The starting design was a 122-residue nanobody (VHH) modelled against a DUF2249 domain-containing protein from Ideonella sp., possibly a single domain of it. It sat with CDR3 across the target's strands and its framework against an adjoining loop.

Target sequence: MTLTTYGTKIDLREIPPRCHHSLVLNTYRLLQVGQSMELIHDQDPSAVYDQLQEHDAGGFFWNCMETAPSVWRGRVVRLEQRSNPAPALPHHPDALHGADA

Starting design: QVQLVESGGGLVQPGGSLRLSCAASGFTSGIKIMGWYRQAPGKQRELVARFISESIKYYADSVKGRFTISGDNAKNTVYLQMNSLKPEDTAVYYCNAILIIVTENWRAEDYWGQGTQVTVSS

Nothing was measured in a lab: both the structures and the effect of each substitution were computational predictions. Numbering is sequential along each chain, with no antibody scheme applied.

In CDR3, the binder's W106 lay on target F61, N63, R75 and V77 and made a backbone hydrogen bond to S36, while binder A108 paired its backbone with target G34. Binder I31, I33 and I100 gathered around target F61, and binder R50 and I98 touched target L79. The framework's Y37 and W112 met target E80, and its L47 rested on target R82. Each trial altered the baseline, the best design up to that point.

Trial 1 changed N to R at position 105, and the variant ranked lower. This CDR3 asparagine had only grazed target G7 and S36, yet with arginine the complex had no reliable pose. A long, charged side chain may fit poorly at this edge of the site, though such light contacts did not settle the cause. N105 stayed.

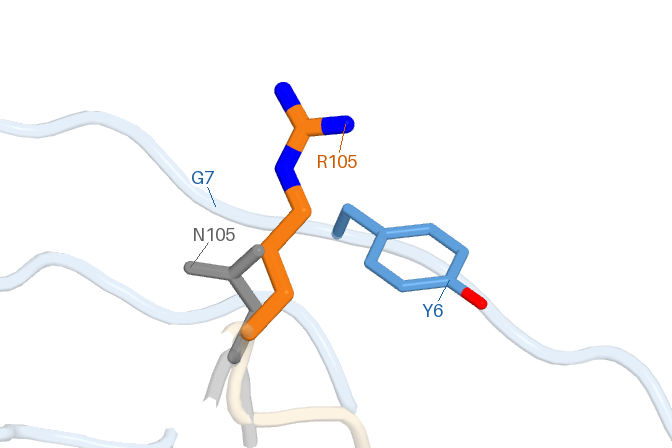
N to R at position 105 near target Y6 and G7, with the old side chain in gray, the new one in orange and target residues in blue. Each close-up shows one of several predicted models, with close polar atoms joined by dashes; the discussion ignores those that don't recur across predictions.

Trial 2 substituted W to V at position 106, and predicted binding was reduced. The tryptophan had spread over target F61, N63, R75 and V77, and the valine variant could not be placed with confidence. A small, branched side chain probably could not cover the surface that the flat indole did. The baseline kept W106.

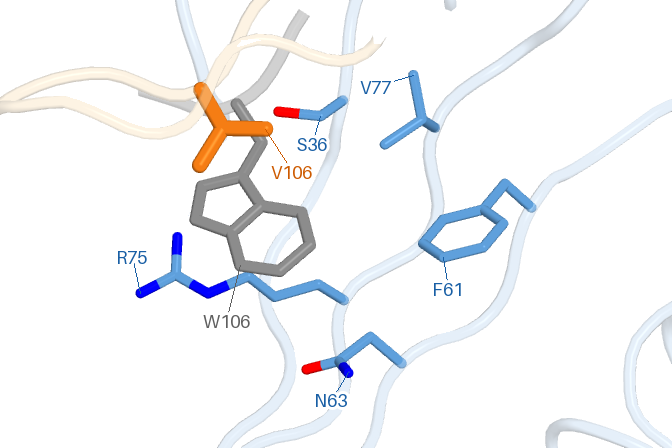
W to V at position 106, overlaid on the baseline pose, with target S36, F61, N63, R75 and V77.

Trial 3, I to V at position 33, scored far above the baseline. Both residues packed against target F61 from CDR1, but the binder shifted its pose with valine. Framework Y37 gained hydrogen bonds to the backbone of target E80 and Q81, and framework Q44 came to rest on target N84. Removing a methyl group may have let the nanobody settle more closely against the target's loop while keeping a hydrophobic contact. V33 was carried forward.

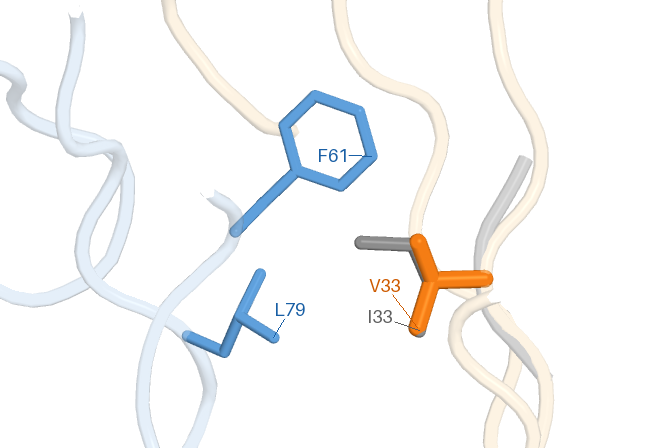
I to V at position 33, with the earlier binder overlaid on the new pose, beside target F61 and L79.

With I to F at position 56 in trial 4, predicted binding was essentially unchanged. The CDR2 isoleucine had brushed target Y49, whereas phenylalanine lay against target Q53, and binder I52 picked up a contact with target G58. The position appeared peripheral, with room for a ring but little to gain from one. I56 was retained.

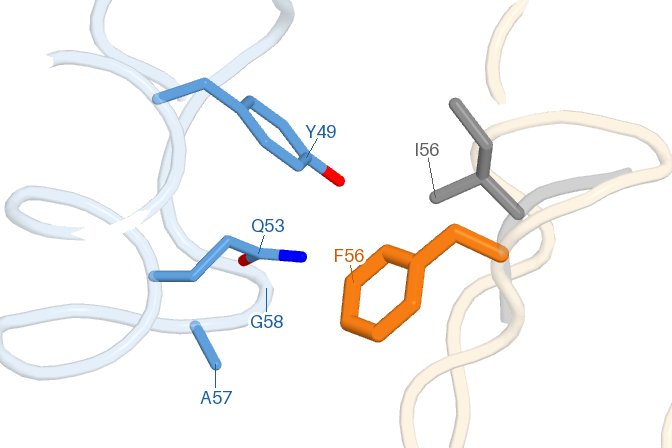
I to F at position 56, with target Y49, Q53, A57 and G58.

Trial 5 made the substitution R to T at position 50, which ranked far worse. From CDR2, the arginine had hydrogen-bonded to the backbone of target G58 and E80 and lain against L79. With threonine, no dependable pose emerged. Arginine offers hydrogen-bond donors at the end of a long, partly hydrophobic stem, and threonine was presumably too short to bridge these parts of the target. R50 remained.

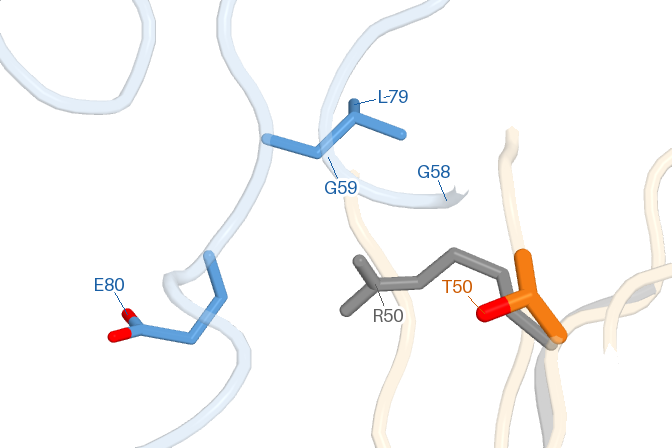
R to T at position 50, overlaid on the baseline pose, with target G58, G59, L79 and E80.

In trial 6, R to D at position 107 gave a much poorer predicted binder. The CDR3 arginine had made only glancing contact with target G34 and V77, but the aspartate variant's placement was uncertain. Those contacts did not explain so large an effect. Reversing the charge may have disturbed the stretch between binder W106 and A108, which both bonded to the target. The substitution was dropped.

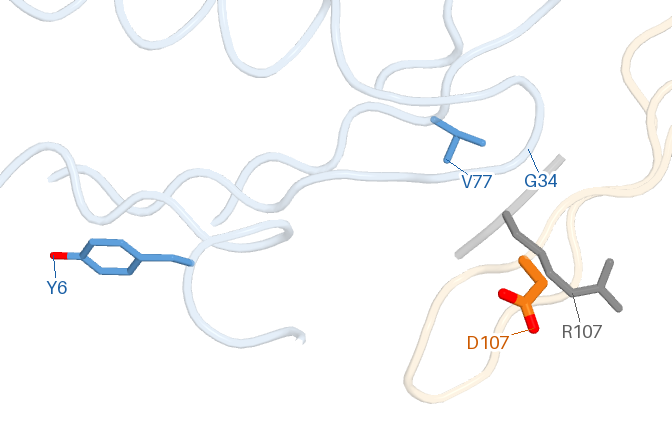
R to D at position 107, with target Y6, G34 and V77.

Trial 7 tested W to F at position 106 and scored far below the baseline. The tryptophan's seat on target F61, N63, R75 and V77 gave way to a complex with no trustworthy pose. Phenylalanine is aromatic but smaller and lacks the indole NH, so, taken with valine, the result suggested that neither hydrophobicity nor a ring was sufficient. W106 was kept.

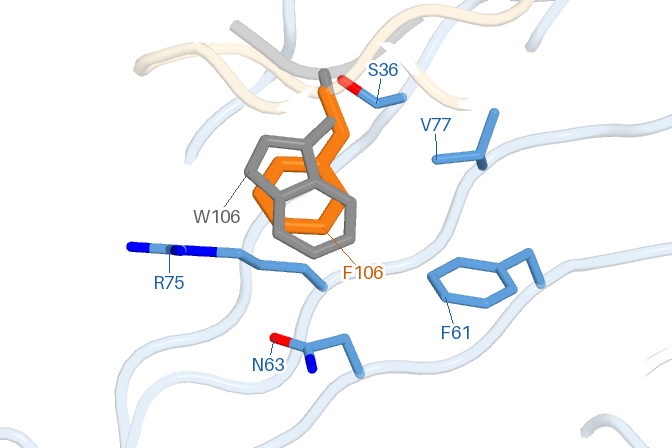
W to F at position 106, with target S36, F61, N63, R75 and V77.

Trial 8 introduced F to G at position 27, and predicted binding was improved. Neither residue made a consistent contact with the target, but nearby contacts rearranged. Binder K32 now packed on target F61 and binder V33 on target L79, while binder I31 and W106 lost their contacts with F61. The effect was probably indirect, with a flexible glycine in place of a bulky ring letting CDR1 lie differently. G27 joined V33 in the baseline.

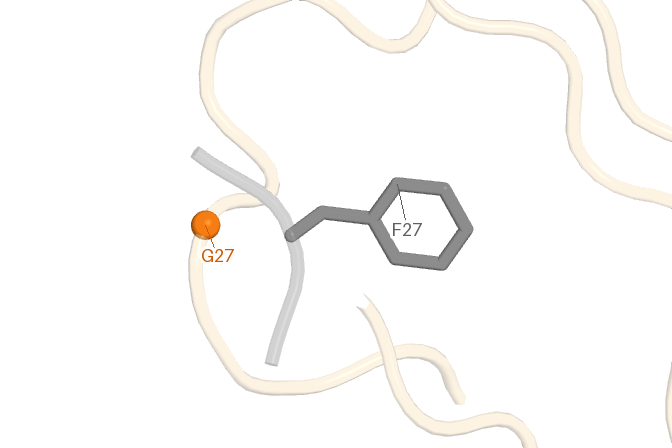
F to G at position 27, with no target residue near enough to be drawn.

W to Y at position 106, in trial 9, ranked much lower. The tryptophan had still covered target N63, R75 and V77 and kept its backbone bond to S36, and tyrosine left the binding mode unresolved. A ring with a polar hydroxyl thus failed to stand in for it, as had valine and phenylalanine. The size and shape of the fused indole seemed the likeliest requirement, and W106 stayed.

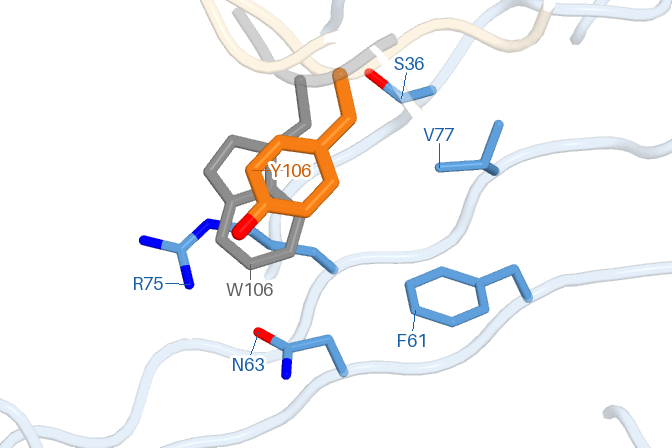
W to Y at position 106, with target S36, F61, N63, R75 and V77.

Trial 10 changed D to F at position 110 and ranked about level with the baseline. The CDR3 aspartate had sat near the like-charged target E80. Phenylalanine instead packed on the target's V33 and L79, and the pose moved. Binder R50 formed a salt bridge with target E80, and binder Y37 gained a hydrogen bond to that residue but lost those to the backbone of E80 and Q81. Binder Q44 also left target N84. The gains and losses may have cancelled, and D110 was retained.

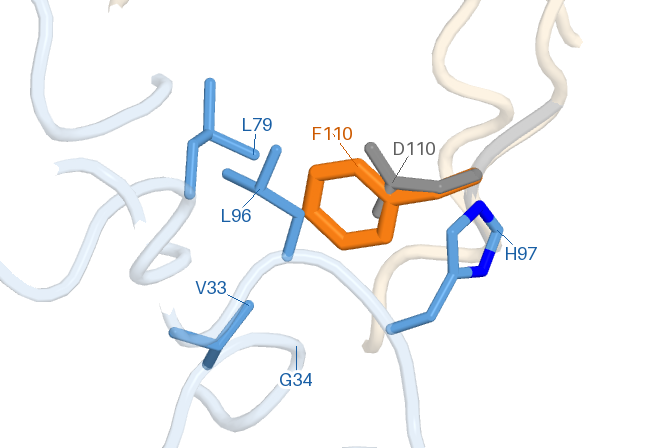
D to F at position 110, with the earlier binder overlaid on the new pose, beside target V33, G34, L79, L96 and H97.

Trial 11 substituted I to P at position 100, and predicted binding was greatly reduced. The CDR3 isoleucine had rested on target F61 and V77, a hydrophobic pair well suited to its branched side chain. The proline variant had no well-defined pose. Proline reaches less far, restricts the backbone and lacks an amide hydrogen, so it could have spoiled both the packing and the shape of CDR3. I100 remained.

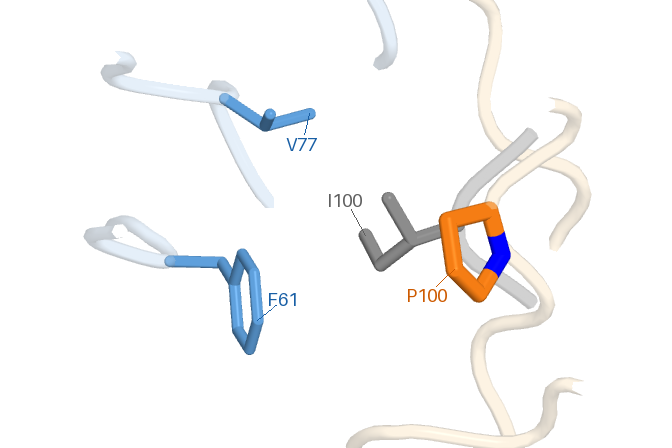
I to P at position 100, overlaid on the baseline pose, with target F61 and V77.

In trial 12, V to W at position 33 ranked far below the baseline. The binder's valine had fitted against target L79, and with tryptophan the complex could not be modelled reliably. Since valine had also outranked isoleucine, the space here was probably tight, favoring the smallest of the hydrophobic residues tried. V33 was kept.

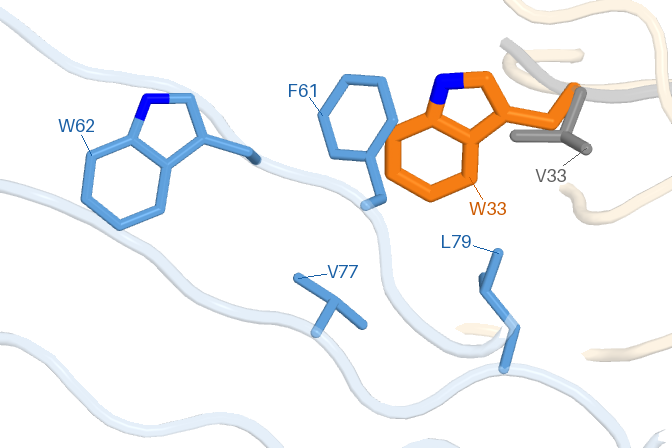
V to W at position 33, overlaid on the baseline pose, with target F61, W62, V77 and L79.

Trial 13, K to H at position 32, produced a far poorer predicted binder. The CDR1 lysine had lain on target F61, whereas histidine held no lasting contact. Binder V33 also lost its packing on target L79, and framework R45 lost a hydrogen bond to target N84. Lysine's long, flexible chain can lie along an aromatic face, which the shorter, stiffer histidine apparently could not reach. The baseline kept K32.

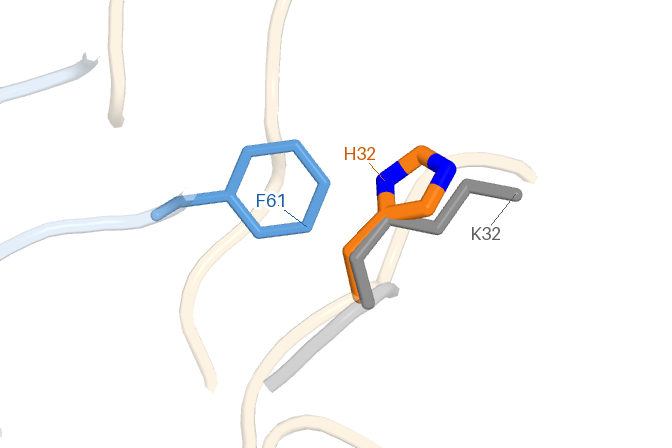
K to H at position 32, beside target F61.

Trial 14 made the substitution A to L at position 108, which scored far lower. The CDR3 alanine had been hydrogen-bonded to target G34, backbone to backbone, and the leucine variant found no convincing pose. Such pairing needs the chains to approach closely, and the larger side chain may have held them apart. A108 stayed.

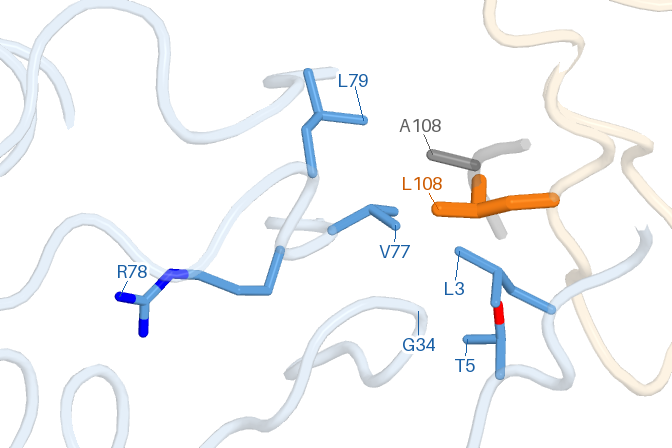
A to L at position 108, with target L3, T5, G34, V77, R78 and L79.

With R to L at position 107 in trial 15, the design ranked worse. Leucine skimmed target G34 and V77 as arginine had, and also Q35, while binder A108 gained packing on target G34. These added contacts did not account for the decline. Leucine and aspartate both removed a long, positively charged side chain, which may have mattered for the loop's shape or electrostatics. R107 was retained.

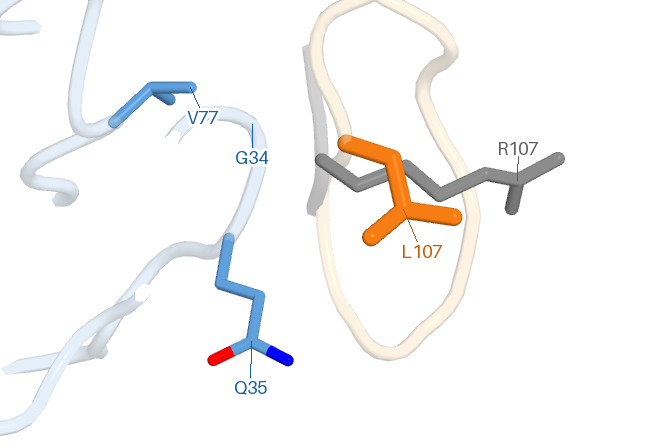
R to L at position 107, with target G34, Q35 and V77.

Trial 16 changed S to G at position 53, and the variant ranked higher. The CDR2 serine had made no regular contact with the target. Glycine lightly touched target F61, and neighboring binder I52 gained packing on target G58. Losing the side chain plausibly let CDR2 bend nearer to the target. G53 was carried forward.

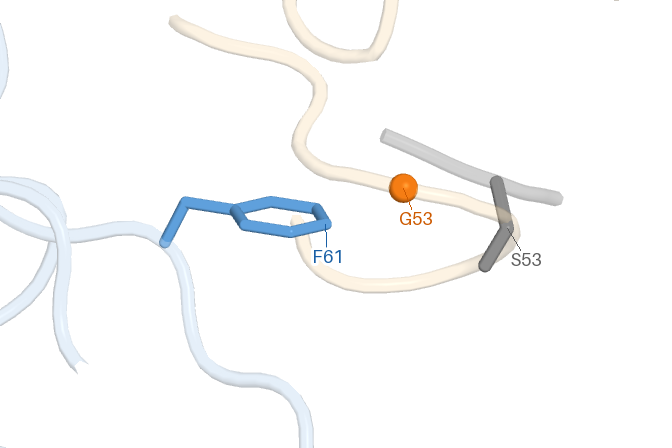
S to G at position 53, beside target F61.

The best design overall combined F to G at position 27, I to V at position 33 and S to G at position 53. It ranked far above the starting design, and its interface was predicted with confidence.

Final design: QVQLVESGGGLVQPGGSLRLSCAASGGTSGIKVMGWYRQAPGKQRELVARFIGESIKYYADSVKGRFTISGDNAKNTVYLQMNSLKPEDTAVYYCNAILIIVTENWRAEDYWGQGTQVTVSS

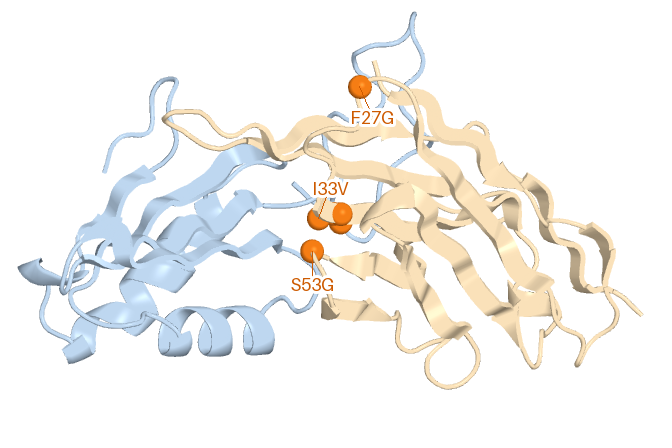
The whole final complex, with the target in pale blue, the binder in pale orange and the side chains that differ from the start as orange spheres.

The predictions favored a binder that covered the target's hydrophobic F61, V77 and L79 while hydrogen-bonding to the backbone around them. In CDR3, that meant tryptophan at 106 over target N63, R75 and V77, an aliphatic isoleucine at 100, and a small alanine at 108 for pairing with target G34. It also meant a long lysine at binder position 32 on target F61, a compact valine at 33 on target L79, and arginine at 50 to reach the backbone of target G58 and E80. Framework Y37, Q44, R45, L47 and W112 held the target's loop from E80 to P87, though none was varied.

Every predicted gain came from a smaller side chain in CDR1 or CDR2, including glycines at 27 and 53 that made little or no contact themselves. Phenylalanine at 56 or 110 was tolerated without benefit. The predictions argued against bulk at 33 or 108, proline at 100, shorter residues at 32 or 50, smaller residues at 106, and the replacements tried for N105 and R107, even though those two touched the target only lightly.